# Designing a nanobody against a bacterial methyltransferase: what each mutation did at the interface

## The target and its binding site

The target is a methyltransferase type 11 domain-containing protein from Bacteria, possibly one domain of a longer chain. Enzymes of this family typically transfer a methyl group from S-adenosylmethionine to a substrate.

Target sequence: MGIYRDVILPRLCDLSMRNERLRPYRERVIGAAQGRVLEIGVGSGLNLPFYGPVVGEVLALEPSAGLVAMAREAPRSDLPVSFIDASAEAIPLDDKSVDTVVTTWTLCTIPDAAAALTEMRRVLRPGGKLLFVEHGLAPDRGVRWWQDTLTPVWRRISGGCHLNRPIRSMIECGGFRMERVETGYMQGPKPMTFMYEGSARPE

The site has three parts. One is a helical stretch with R23, E27, R28, G31 and A32. Next to it is a loop, F50 to V54, with S77 and D78 close by. The third is a charged patch of strand residues: K129, E179, R180 and E182. The site therefore mixes small hydrophobic surfaces with charges of both signs.

The binder is a nanobody, numbered here sequentially along its chain.

Starting binder sequence: EVQLVESGGGLVQTGGSLRLSCTASGSISDFLVMGWYRQVPGTQYELVAGIFKLGTTVYEDSVKGRFTISRDNAKNTLYLQMNSLKPEDTGMYYCAGKRIGKRPDSWGQGTQVTVSS

A model of the two together, with the target as the first chain:
Amino acid sequence: MGIYRDVILPRLCDLSMRNERLRPYRERVIGAAQGRVLEIGVGSGLNLPFYGPVVGEVLALEPSAGLVAMAREAPRSDLPVSFIDASAEAIPLDDKSVDTVVTTWTLCTIPDAAAALTEMRRVLRPGGKLLFVEHGLAPDRGVRWWQDTLTPVWRRISGGCHLNRPIRSMIECGGFRMERVETGYMQGPKPMTFMYEGSARPE
Amino acid sequence: EVQLVESGGGLVQTGGSLRLSCTASGSISDFLVMGWYRQVPGTQYELVAGIFKLGTTVYEDSVKGRFTISRDNAKNTLYLQMNSLKPEDTGMYYCAGKRIGKRPDSWGQGTQVTVSS
Repeated sequence: MGIYRDVILPRLCDLSMRNERLRPYRERVIGAAQGRVLEIGVGSGLNLPFYGPVVGEVLALEPSAGLVAMAREAPRSDLPVSFIDASAEAIPLDDKSVDTVVTTWTLCTIPDAAAALTEMRRVLRPGGKLLFVEHGLAPDRGVRWWQDTLTPVWRRISGGCHLNRPIRSMIECGGFRMERVETGYMQGPKPMTFMYEGSARPE
Repeated sequence: EVQLVESGGGLVQTGGSLRLSCTASGSISDFLVMGWYRQVPGTQYELVAGIFKLGTTVYEDSVKGRFTISRDNAKNTLYLQMNSLKPEDTGMYYCAGKRIGKRPDSWGQGTQVTVSS
């Protein structure tokens, strides 16, 4: 169990997330970030190169030591990055301390996503934004059936990822007002590729 | 290292259009991302529009559909076409870009855009 979860799974996650079809999503979401940024689930650091000139620093939250080790070695710009070994369910930052919170393909794996969204809202300054791209529950009945059917097995091998989370509703219930949400399939297996992309503000 | 110079700002009435230009002293194809940023006095800089090396564009939600970012690599020039201007678009507009590696970001000196009622 330890070798798979601590060594093998982080490398498999890293390989799956290096898909070039994901790059435009990273560019759009990360490119919109500004100020003091909290990145939820930094993983192996694949987003770090895409932060633009108005980002002053990134606080990179990732509980997996294996992924953090990869992220410390990742290519990056002159951007200050601080790594935080903590769960999104209990973010060790003060209230209203960041300008932007970013989450990319992470809400599917957080055990208590509602708690994490409450924490994200807590740390955002007035006028701050949550920026997201996530995969989750699709609108098509057949795809939903497959998402529901595959999730129990997928959770076991993917480190807890759910295919069937209703991303928009989760974010709204977390106390956010949607500014923009765009949905659609990316190329690939439909149960895994229905994307929610957008921005939300704390209410 | 790379100098960025903005032009094309000015005074325009509500509903009008402006086209901002940003000319670089070196190749703009070396930037991972370039963009237009604005500051209203007493506020932080905010993104208006950005364009990545491979062509992906990003827009602030309030300008989407009204503004268009583009570039001409042969002329080392970045453009912002601003249509349907509103008084809230008033501000100092800066061209800026980030190069790959530990090189400093490049920033221009800014060009003023003023939208009158």

In the starting model, the binder's CDR2 lies on the helix. F52 packs against E27, G31 and F50, T56 hydrogen-bonds to E27, and V58 sits over R28, G31 and A32. CDR3 covers the loop, with K98 spanning Y51, G52, P53 and S77, while A96 and D105 rest on P53. Framework residues Y37 and W107 also pack on P53, and E60, D61 and K64 face the charged patch.

Everything below, structures and rankings alike, was computed by a model and never tested at the bench, so whether any of these designs really binds is unknown.

## CDR2 on the helix, CDR3 on the P53 loop

Trial 1 combined T56→G/A96→Y. T56 had hydrogen-bonded to the target's E27 and packed on it, and A96 had made a small contact with P53. The pair is predicted to diminish binding severely, and the baseline stayed as it was. The modelled complex no longer settled into a dependable arrangement, so the new residues' contacts can't be read. One plausible factor is that glycine has no side chain to offer E27, but the tyrosine changed at the same time and may share the blame.

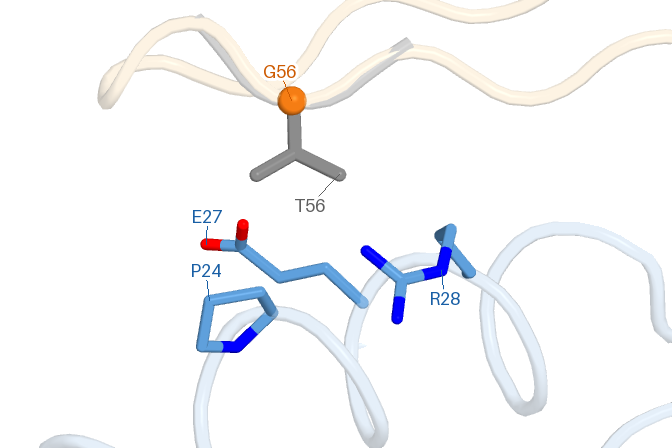
Close-up of T56→G laid onto the earlier design's pose, with the old side chain gray, the new one orange, and target residues P24, E27 and R28 blue. Here and below, any dashes link polar atoms that lie close in one sampled model; a bond that most other predictions lack is treated as absent in the text.

Trial 2 returned to position 56 with L32→I/T56→V/G97→D. In the baseline, L32 packed on P49, T56 held E27, and G97 only grazed P53. This triple ranks far worse, so none of it was carried forward. Again the model gave no trustworthy placement. Valine is close to threonine in size but has no hydroxyl, so losing the polar contact with E27 may have contributed. The other two mutations can't be excluded.

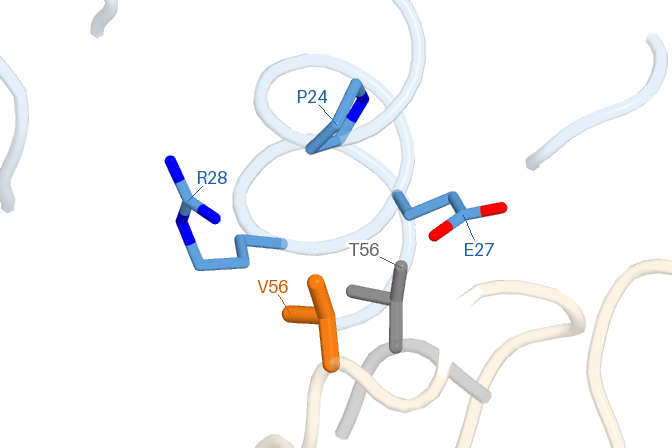
Close-up of T56→V, with target residues P24, E27 and R28.

Trial 3 made F52→H/K102→Y. F52 was the aromatic residue lying against E27, G31 and F50, whereas K102 had only slight contact with S77 and D78. The modelled interface deteriorates badly, and the baseline was kept. No reliable contacts came out for either new residue. Histidine is aromatic but smaller and more polar than phenylalanine, which may suit this partly greasy spot less well.

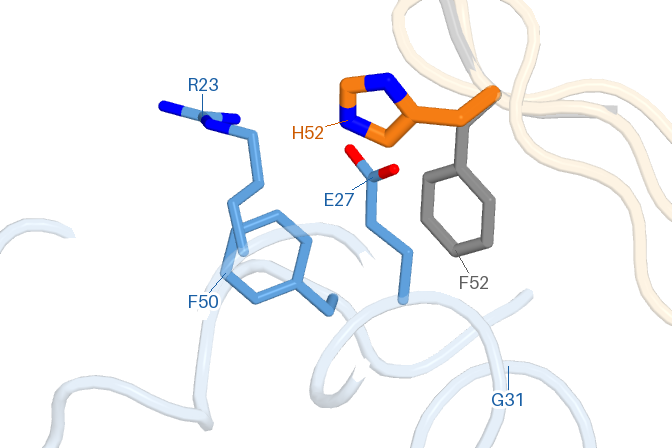
Close-up of F52→H laid onto the earlier design's pose, with target residues R23, E27, G31 and F50.

## The far end of CDR3, and CDR2 again

Trial 4 changed two CDR3 residues, R103→W/D105→Q. R103 had lightly touched D78, and D105 had packed on P53. The result is a much poorer predicted binder, and the baseline went on unchanged. The binding pose was lost in the model. Tryptophan removes a positive charge near the acidic D78, which may matter, though the trial doesn't separate that from the change at 105.

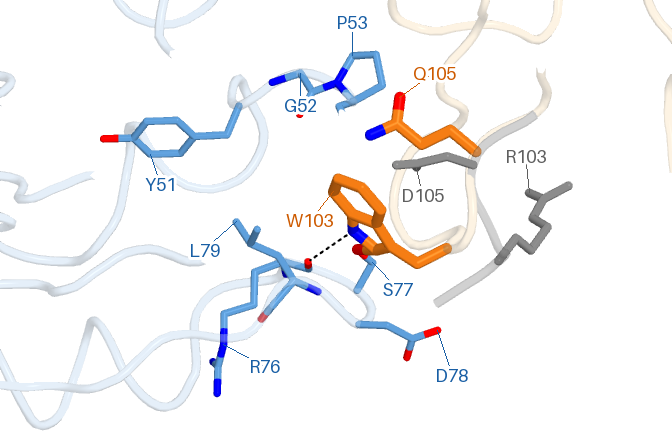
Close-up of R103→W/D105→Q, with target residues Y51, G52, P53, R76, S77, D78 and L79.

Trial 5 was F52→R/T57→I/D105→L. F52 covered E27, G31 and F50, T57 brushed R28, and D105 packed on P53. Predicted binding dropped steeply, leaving the baseline in place. With no settled pose, there were no new contacts to compare. Arginine could in principle attract E27, but it would also bring positive charge close to R23 and R28, a possible penalty.

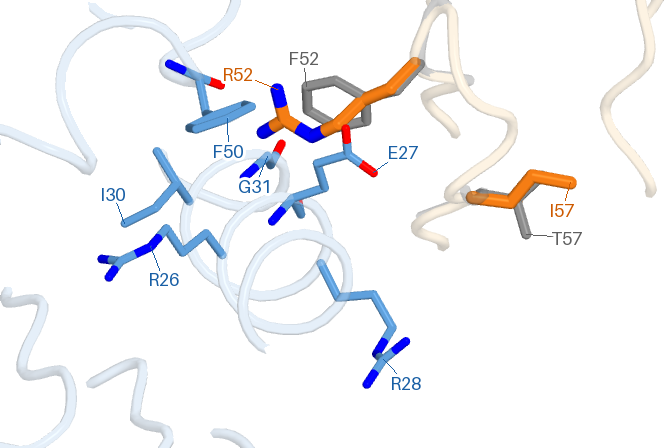
Close-up of F52→R/T57→I laid onto the earlier design's pose, with target residues R26, E27, R28, I30, G31 and F50.

Trial 6 tested V58→L/G97→D. V58 had packed on R28, G31 and A32, and G97 had scarcely met P53. This version ranks far below the baseline, which was retained. The model again failed to place the binder with confidence. Leucine is larger than valine and shaped differently, so a poorer fit over the small residues G31 and A32 is possible. The aspartate at 97, also present in trial 2, is an equally open suspect.

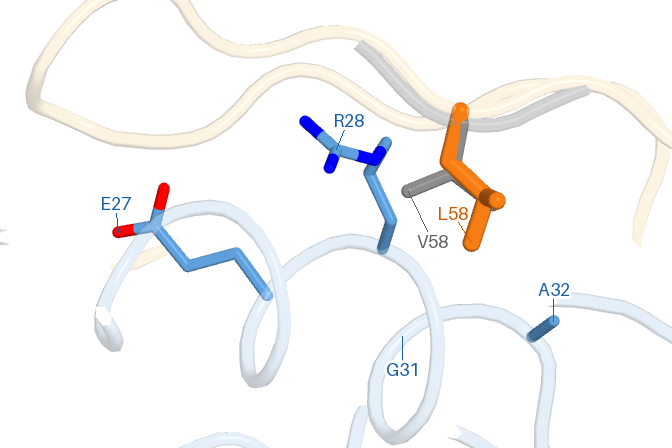
Close-up of V58→L laid onto the earlier design's pose, with target residues E27, R28, G31 and A32.

Trial 7 repeated F52→H with a different partner, K98→F. F52 had its usual place against E27, G31 and F50, and K98 stretched over Y51, G52, P53 and S77. The pair is predicted to diminish binding by a wide margin, so the baseline didn't move. No dependable interface formed. The outcome matches that of trial 3, which is consistent with histidine being unwelcome at 52 but doesn't prove it, because each trial also altered CDR3.

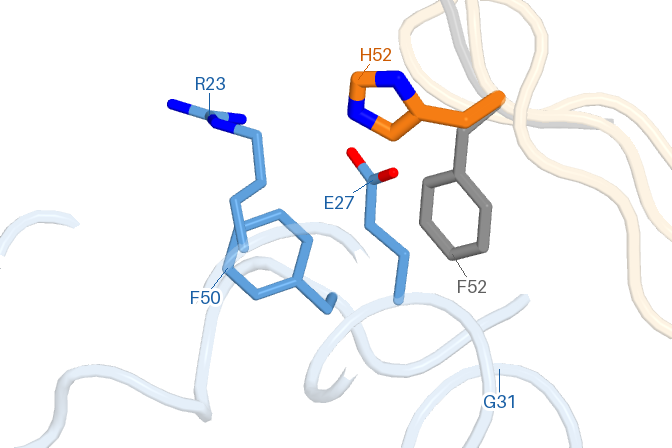
Close-up of F52→H laid onto the earlier design's pose, with target residues R23, E27, G31 and F50.

## CDR3 over P53, S77 and D78

Trial 8 was A96→P/D105→R. Both original residues packed on P53. The modelled interface is much weaker than the baseline's, and neither mutation was kept. The complex had no well-defined pose, so the contacts don't show which change did the harm. Proline restricts the backbone, and that may have disturbed the CDR3 loop.

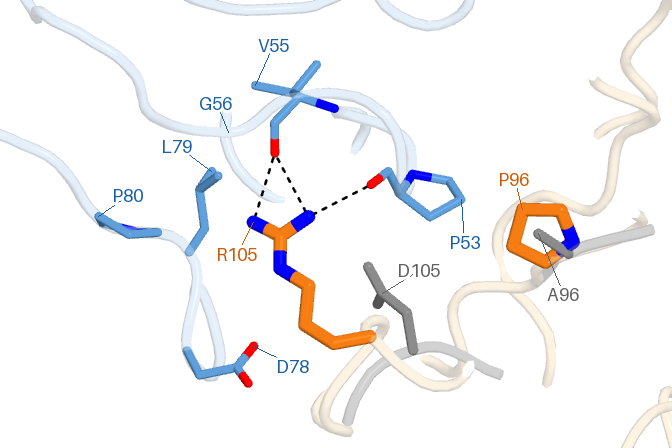
Close-up of A96→P/D105→R, with target residues P53, V55, G56, D78, L79 and P80.

Trial 9 kept arginine at 105 but changed its company: T57→Y/K98→M/D105→R. T57 had grazed R28, K98 had covered Y51, G52, P53 and S77, and D105 had packed on P53. Once more the variant ranks far worse, and the baseline stood. Its pose couldn't be trusted. Methionine is long and flexible like lysine but uncharged, so length alone may not be enough at 98.

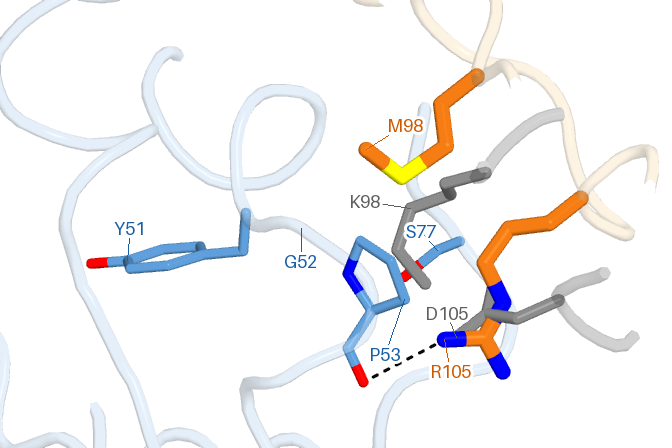
Close-up of K98→M/D105→R, with target residues Y51, G52, P53 and S77.

Trial 10 placed two arginines in CDR3, G97→R/K102→R. Neither original residue did much: G97 skimmed P53, and K102 did the same with S77 and D78. Even so, predicted binding fell sharply, and the baseline was unchanged. The model found no stable placement. K102→R keeps the charge, so the large side chain introduced at glycine 97 may be the more disruptive change, but the contacts can't settle it.

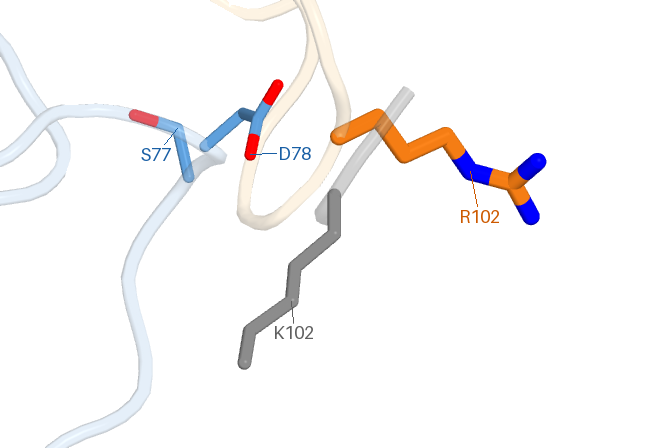
Close-up of K102→R laid onto the earlier design's pose, with target residues S77 and D78.

Trial 11 altered three positions, G97→K/K98→T/D105→E. G97 had a marginal contact with P53, K98 had the broad one across Y51, G52, P53 and S77, and D105 packed on P53. It is a far poorer predicted binder, and the baseline remained. There was no confident arrangement to inspect. Threonine is much shorter than lysine and uncharged, so it probably couldn't cover the same surface.

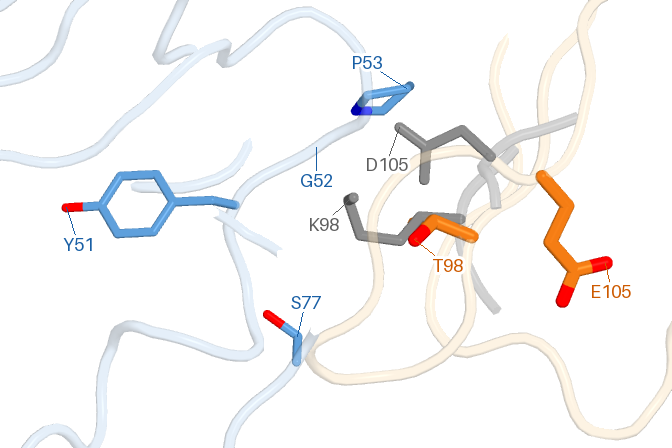
Close-up of K98→T/D105→E, with target residues Y51, G52, P53 and S77.

Trial 12 tried threonine at 98 again, now as K98→T/K102→N. K98 had the contacts just described, and K102 lay at the edge of S77 and D78. The model predicts a large loss, so the baseline was not replaced. The pose was unreliable here too. Both mutations remove positive charge from a loop that sits near D78, a reasonable but unproven explanation.

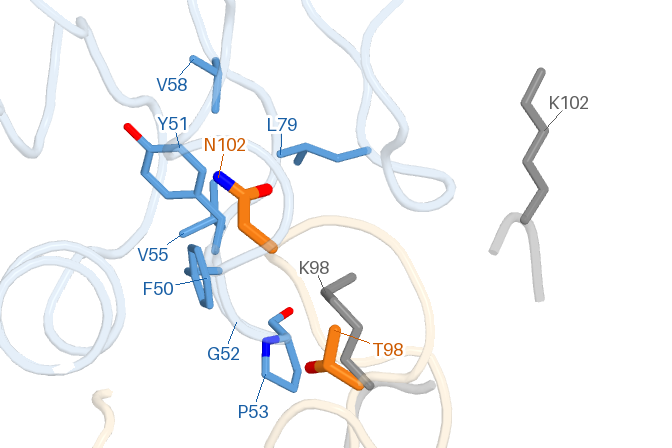
Close-up of K98→T/K102→N laid onto the earlier design's pose, with target residues F50, Y51, G52, P53, V55, V58 and L79.

## CDR1 over the loop, CDR2 over G31

Trial 13 moved to CDR1 and CDR2 with L32→E/V33→R/V58→I. L32 had packed on P49, V33 had slight contact with G52 and P53, and V58 covered R28, G31 and A32. This combination is predicted to boost binding, and it became the new baseline. R33 hydrogen-bonded to the backbone of Y51, I58 stayed on R28 and G31, and E32 had no lasting contact with the target. Elsewhere R103 now packed on D78, while L47 lost its backbone hydrogen bond to Q34 and F52 let go of G31 and F50. The long, polar R33 probably helped by reaching the loop's backbone, though the three mutations were never tested apart.

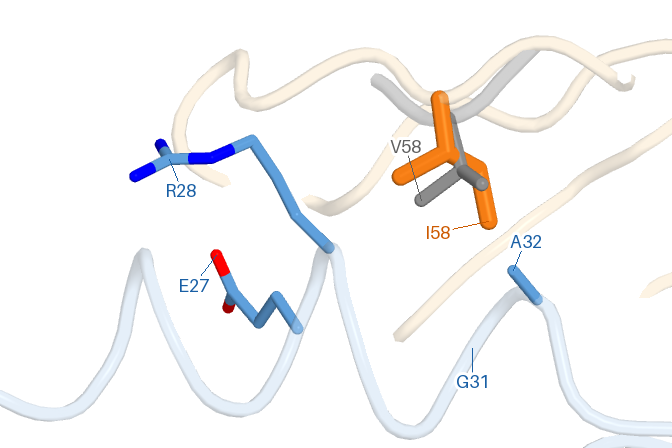
Close-up of V58→I, with target residues E27, R28, G31 and A32.

Trial 14 started from that new baseline with T56→S/R103→D. T56 hydrogen-bonded to E27 and packed on E27 and R28, and R103 packed on D78. The pair ranks worse, a plain loss though not a collapse, and the baseline held. S56 kept the hydrogen bond but lost the packing. D103 moved onto S77 and left its negative charge near that of D78, a likely source of repulsion.

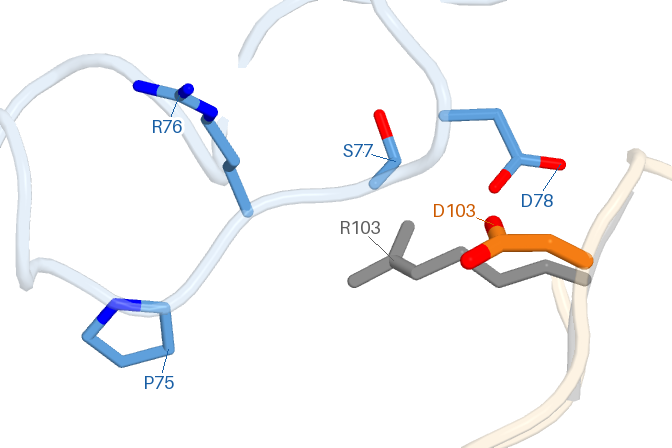
Close-up of R103→D, with target residues P75, R76, S77 and D78.

Trial 15 was F52→N/I58→K. F52 now packed on E27 alone, and I58 rested on R28 and G31. Predicted binding deteriorates greatly, and both mutations were dropped. The model no longer produced a dependable pose. Each change swaps a hydrophobic side chain for a polar one, and K58 would also bring positive charge towards R28.

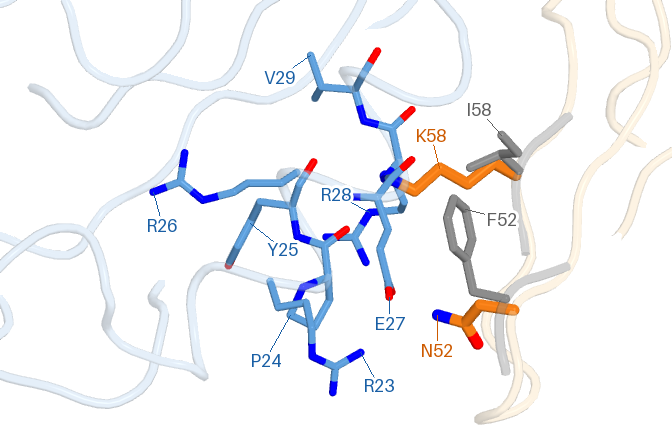
Close-up of F52→N/I58→K laid onto the earlier design's pose, with target residues R23, P24, Y25, R26, E27, R28 and V29.

Trial 16 combined R33→Q/I58→P/R103→N. R33 hydrogen-bonded to the backbone of Y51, I58 packed on R28 and G31, and R103 packed on D78. The variant is a far poorer predicted binder, so the baseline stayed. This time the contacts could be read. Q33 hydrogen-bonded to the backbone of F50 instead, P58 kept only G31, and N103 held nothing steadily. There were gains too: E32 formed a salt bridge with R23, L47 packed on A32, and F52 regained G31. Those gains evidently didn't make up for the rest, and the loss of two positive charges may be part of the reason.

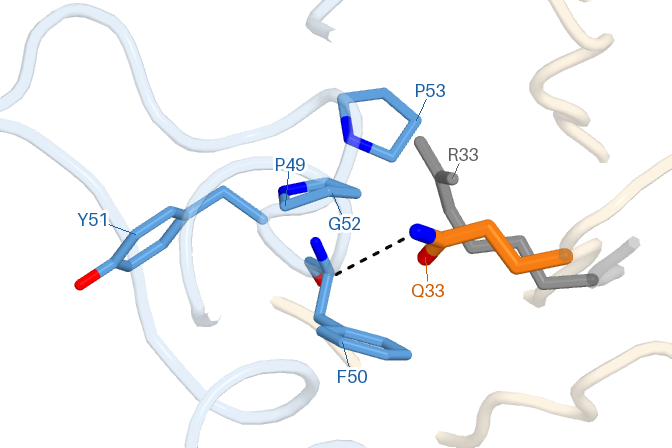
Close-up of R33→Q, with target residues P49, F50, Y51, G52 and P53.

Trial 17 changed CDR2 at three places, F52→L/L54→Y/T57→S. F52 packed on E27, while L54 and T57 made only fleeting contact with R23 and R28. The modelled interface suffers heavily, and the baseline carried on. No trustworthy pose emerged. Leucine is hydrophobic but not aromatic, so a greasy side chain alone may not replace F52, although L54→Y could equally be at fault.

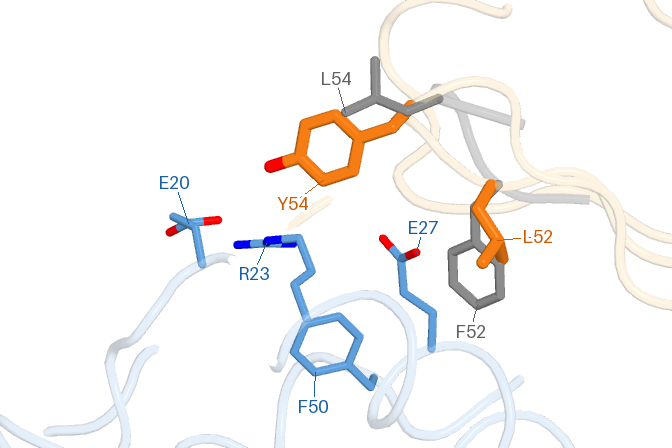
Close-up of F52→L/L54→Y, with target residues E20, R23, E27 and F50.

Trial 18 returned to the end of CDR3 with P104→S/D105→Y. P104 barely met D78, and D105 packed on P53. The double mutant is a better predicted binder, and it replaced the baseline. Y105 packed on both G52 and P53, while S104 stayed at the fringe of D78. R33 now hydrogen-bonded to the backbones of G31 and F50, and R103 packed on S77 rather than D78. D61 lost its hydrogen bond to S199. The broad aromatic ring of tyrosine probably suits the proline surface better than a small, charged aspartate, though P104→S was not tested separately.

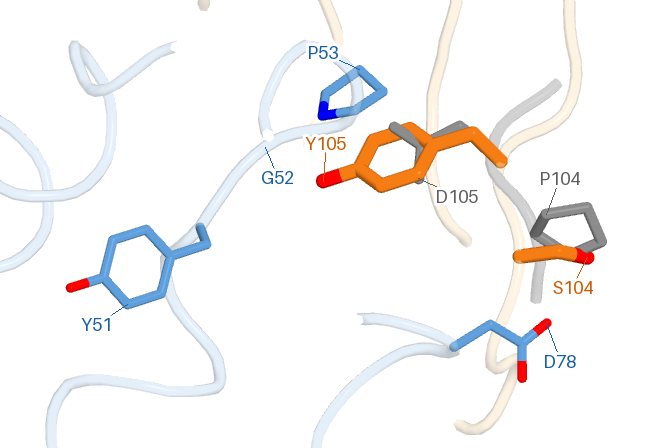
Close-up of P104→S/D105→Y, with target residues Y51, G52, P53 and D78.

## The final design

The best design overall is the one from trial 18, which carries L32→E/V33→R/V58→I/P104→S/D105→Y. Its predicted binding is far better than the starting design's, and its modelled pose is confident.

Final binder sequence: EVQLVESGGGLVQTGGSLRLSCTASGSISDFERMGWYRQVPGTQYELVAGIFKLGTTIYEDSVKGRFTISRDNAKNTLYLQMNSLKPEDTGMYYCAGKRIGKRSYSWGQGTQVTVSS

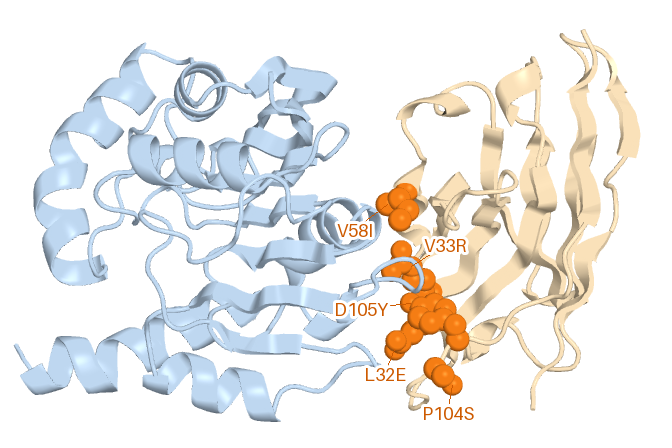
The whole final complex, with the target pale blue, the binder pale orange, and the side chains that differ from the start shown as orange spheres.

## What this target wants from a binder

On the helix, the predictions favor keeping F52. Histidine, arginine, asparagine and leucine all came with large losses, always alongside other mutations. A large, nonpolar aromatic is the safest choice there. Position 56 seems to want a side chain that can both hydrogen-bond to E27 and pack beside it. Threonine does both, serine kept only the bond, and glycine and valine fared badly in their combinations. At 58, a compact branched hydrophobic such as valine or isoleucine looks best over R28 and G31. Leucine, lysine and proline all appeared in losing sets.

On the loop, arginine at 33 is favored for its hydrogen bonds to target backbone. Tyrosine at 105 is favored for packing on G52 and P53, where glutamine, leucine, arginine and glutamate all sat in poorly ranked variants. Lysine at 98 is best left alone, since phenylalanine, methionine and threonine each came with a steep drop. Arginine at 103 suits the acidic D78, and in the final model it forms a salt bridge with it. Tryptophan, aspartate and asparagine were all present in weaker designs.

The predictions also advise against crowding or charging G97, and against adding negative charge beside D78 or positive charge beside R28. Contact size alone is a poor guide to what can be changed: K102 touched little, yet every set that altered it failed. Because every trial changed at least two residues, these remain lessons about combinations, and single mutations would be the natural way to sharpen them.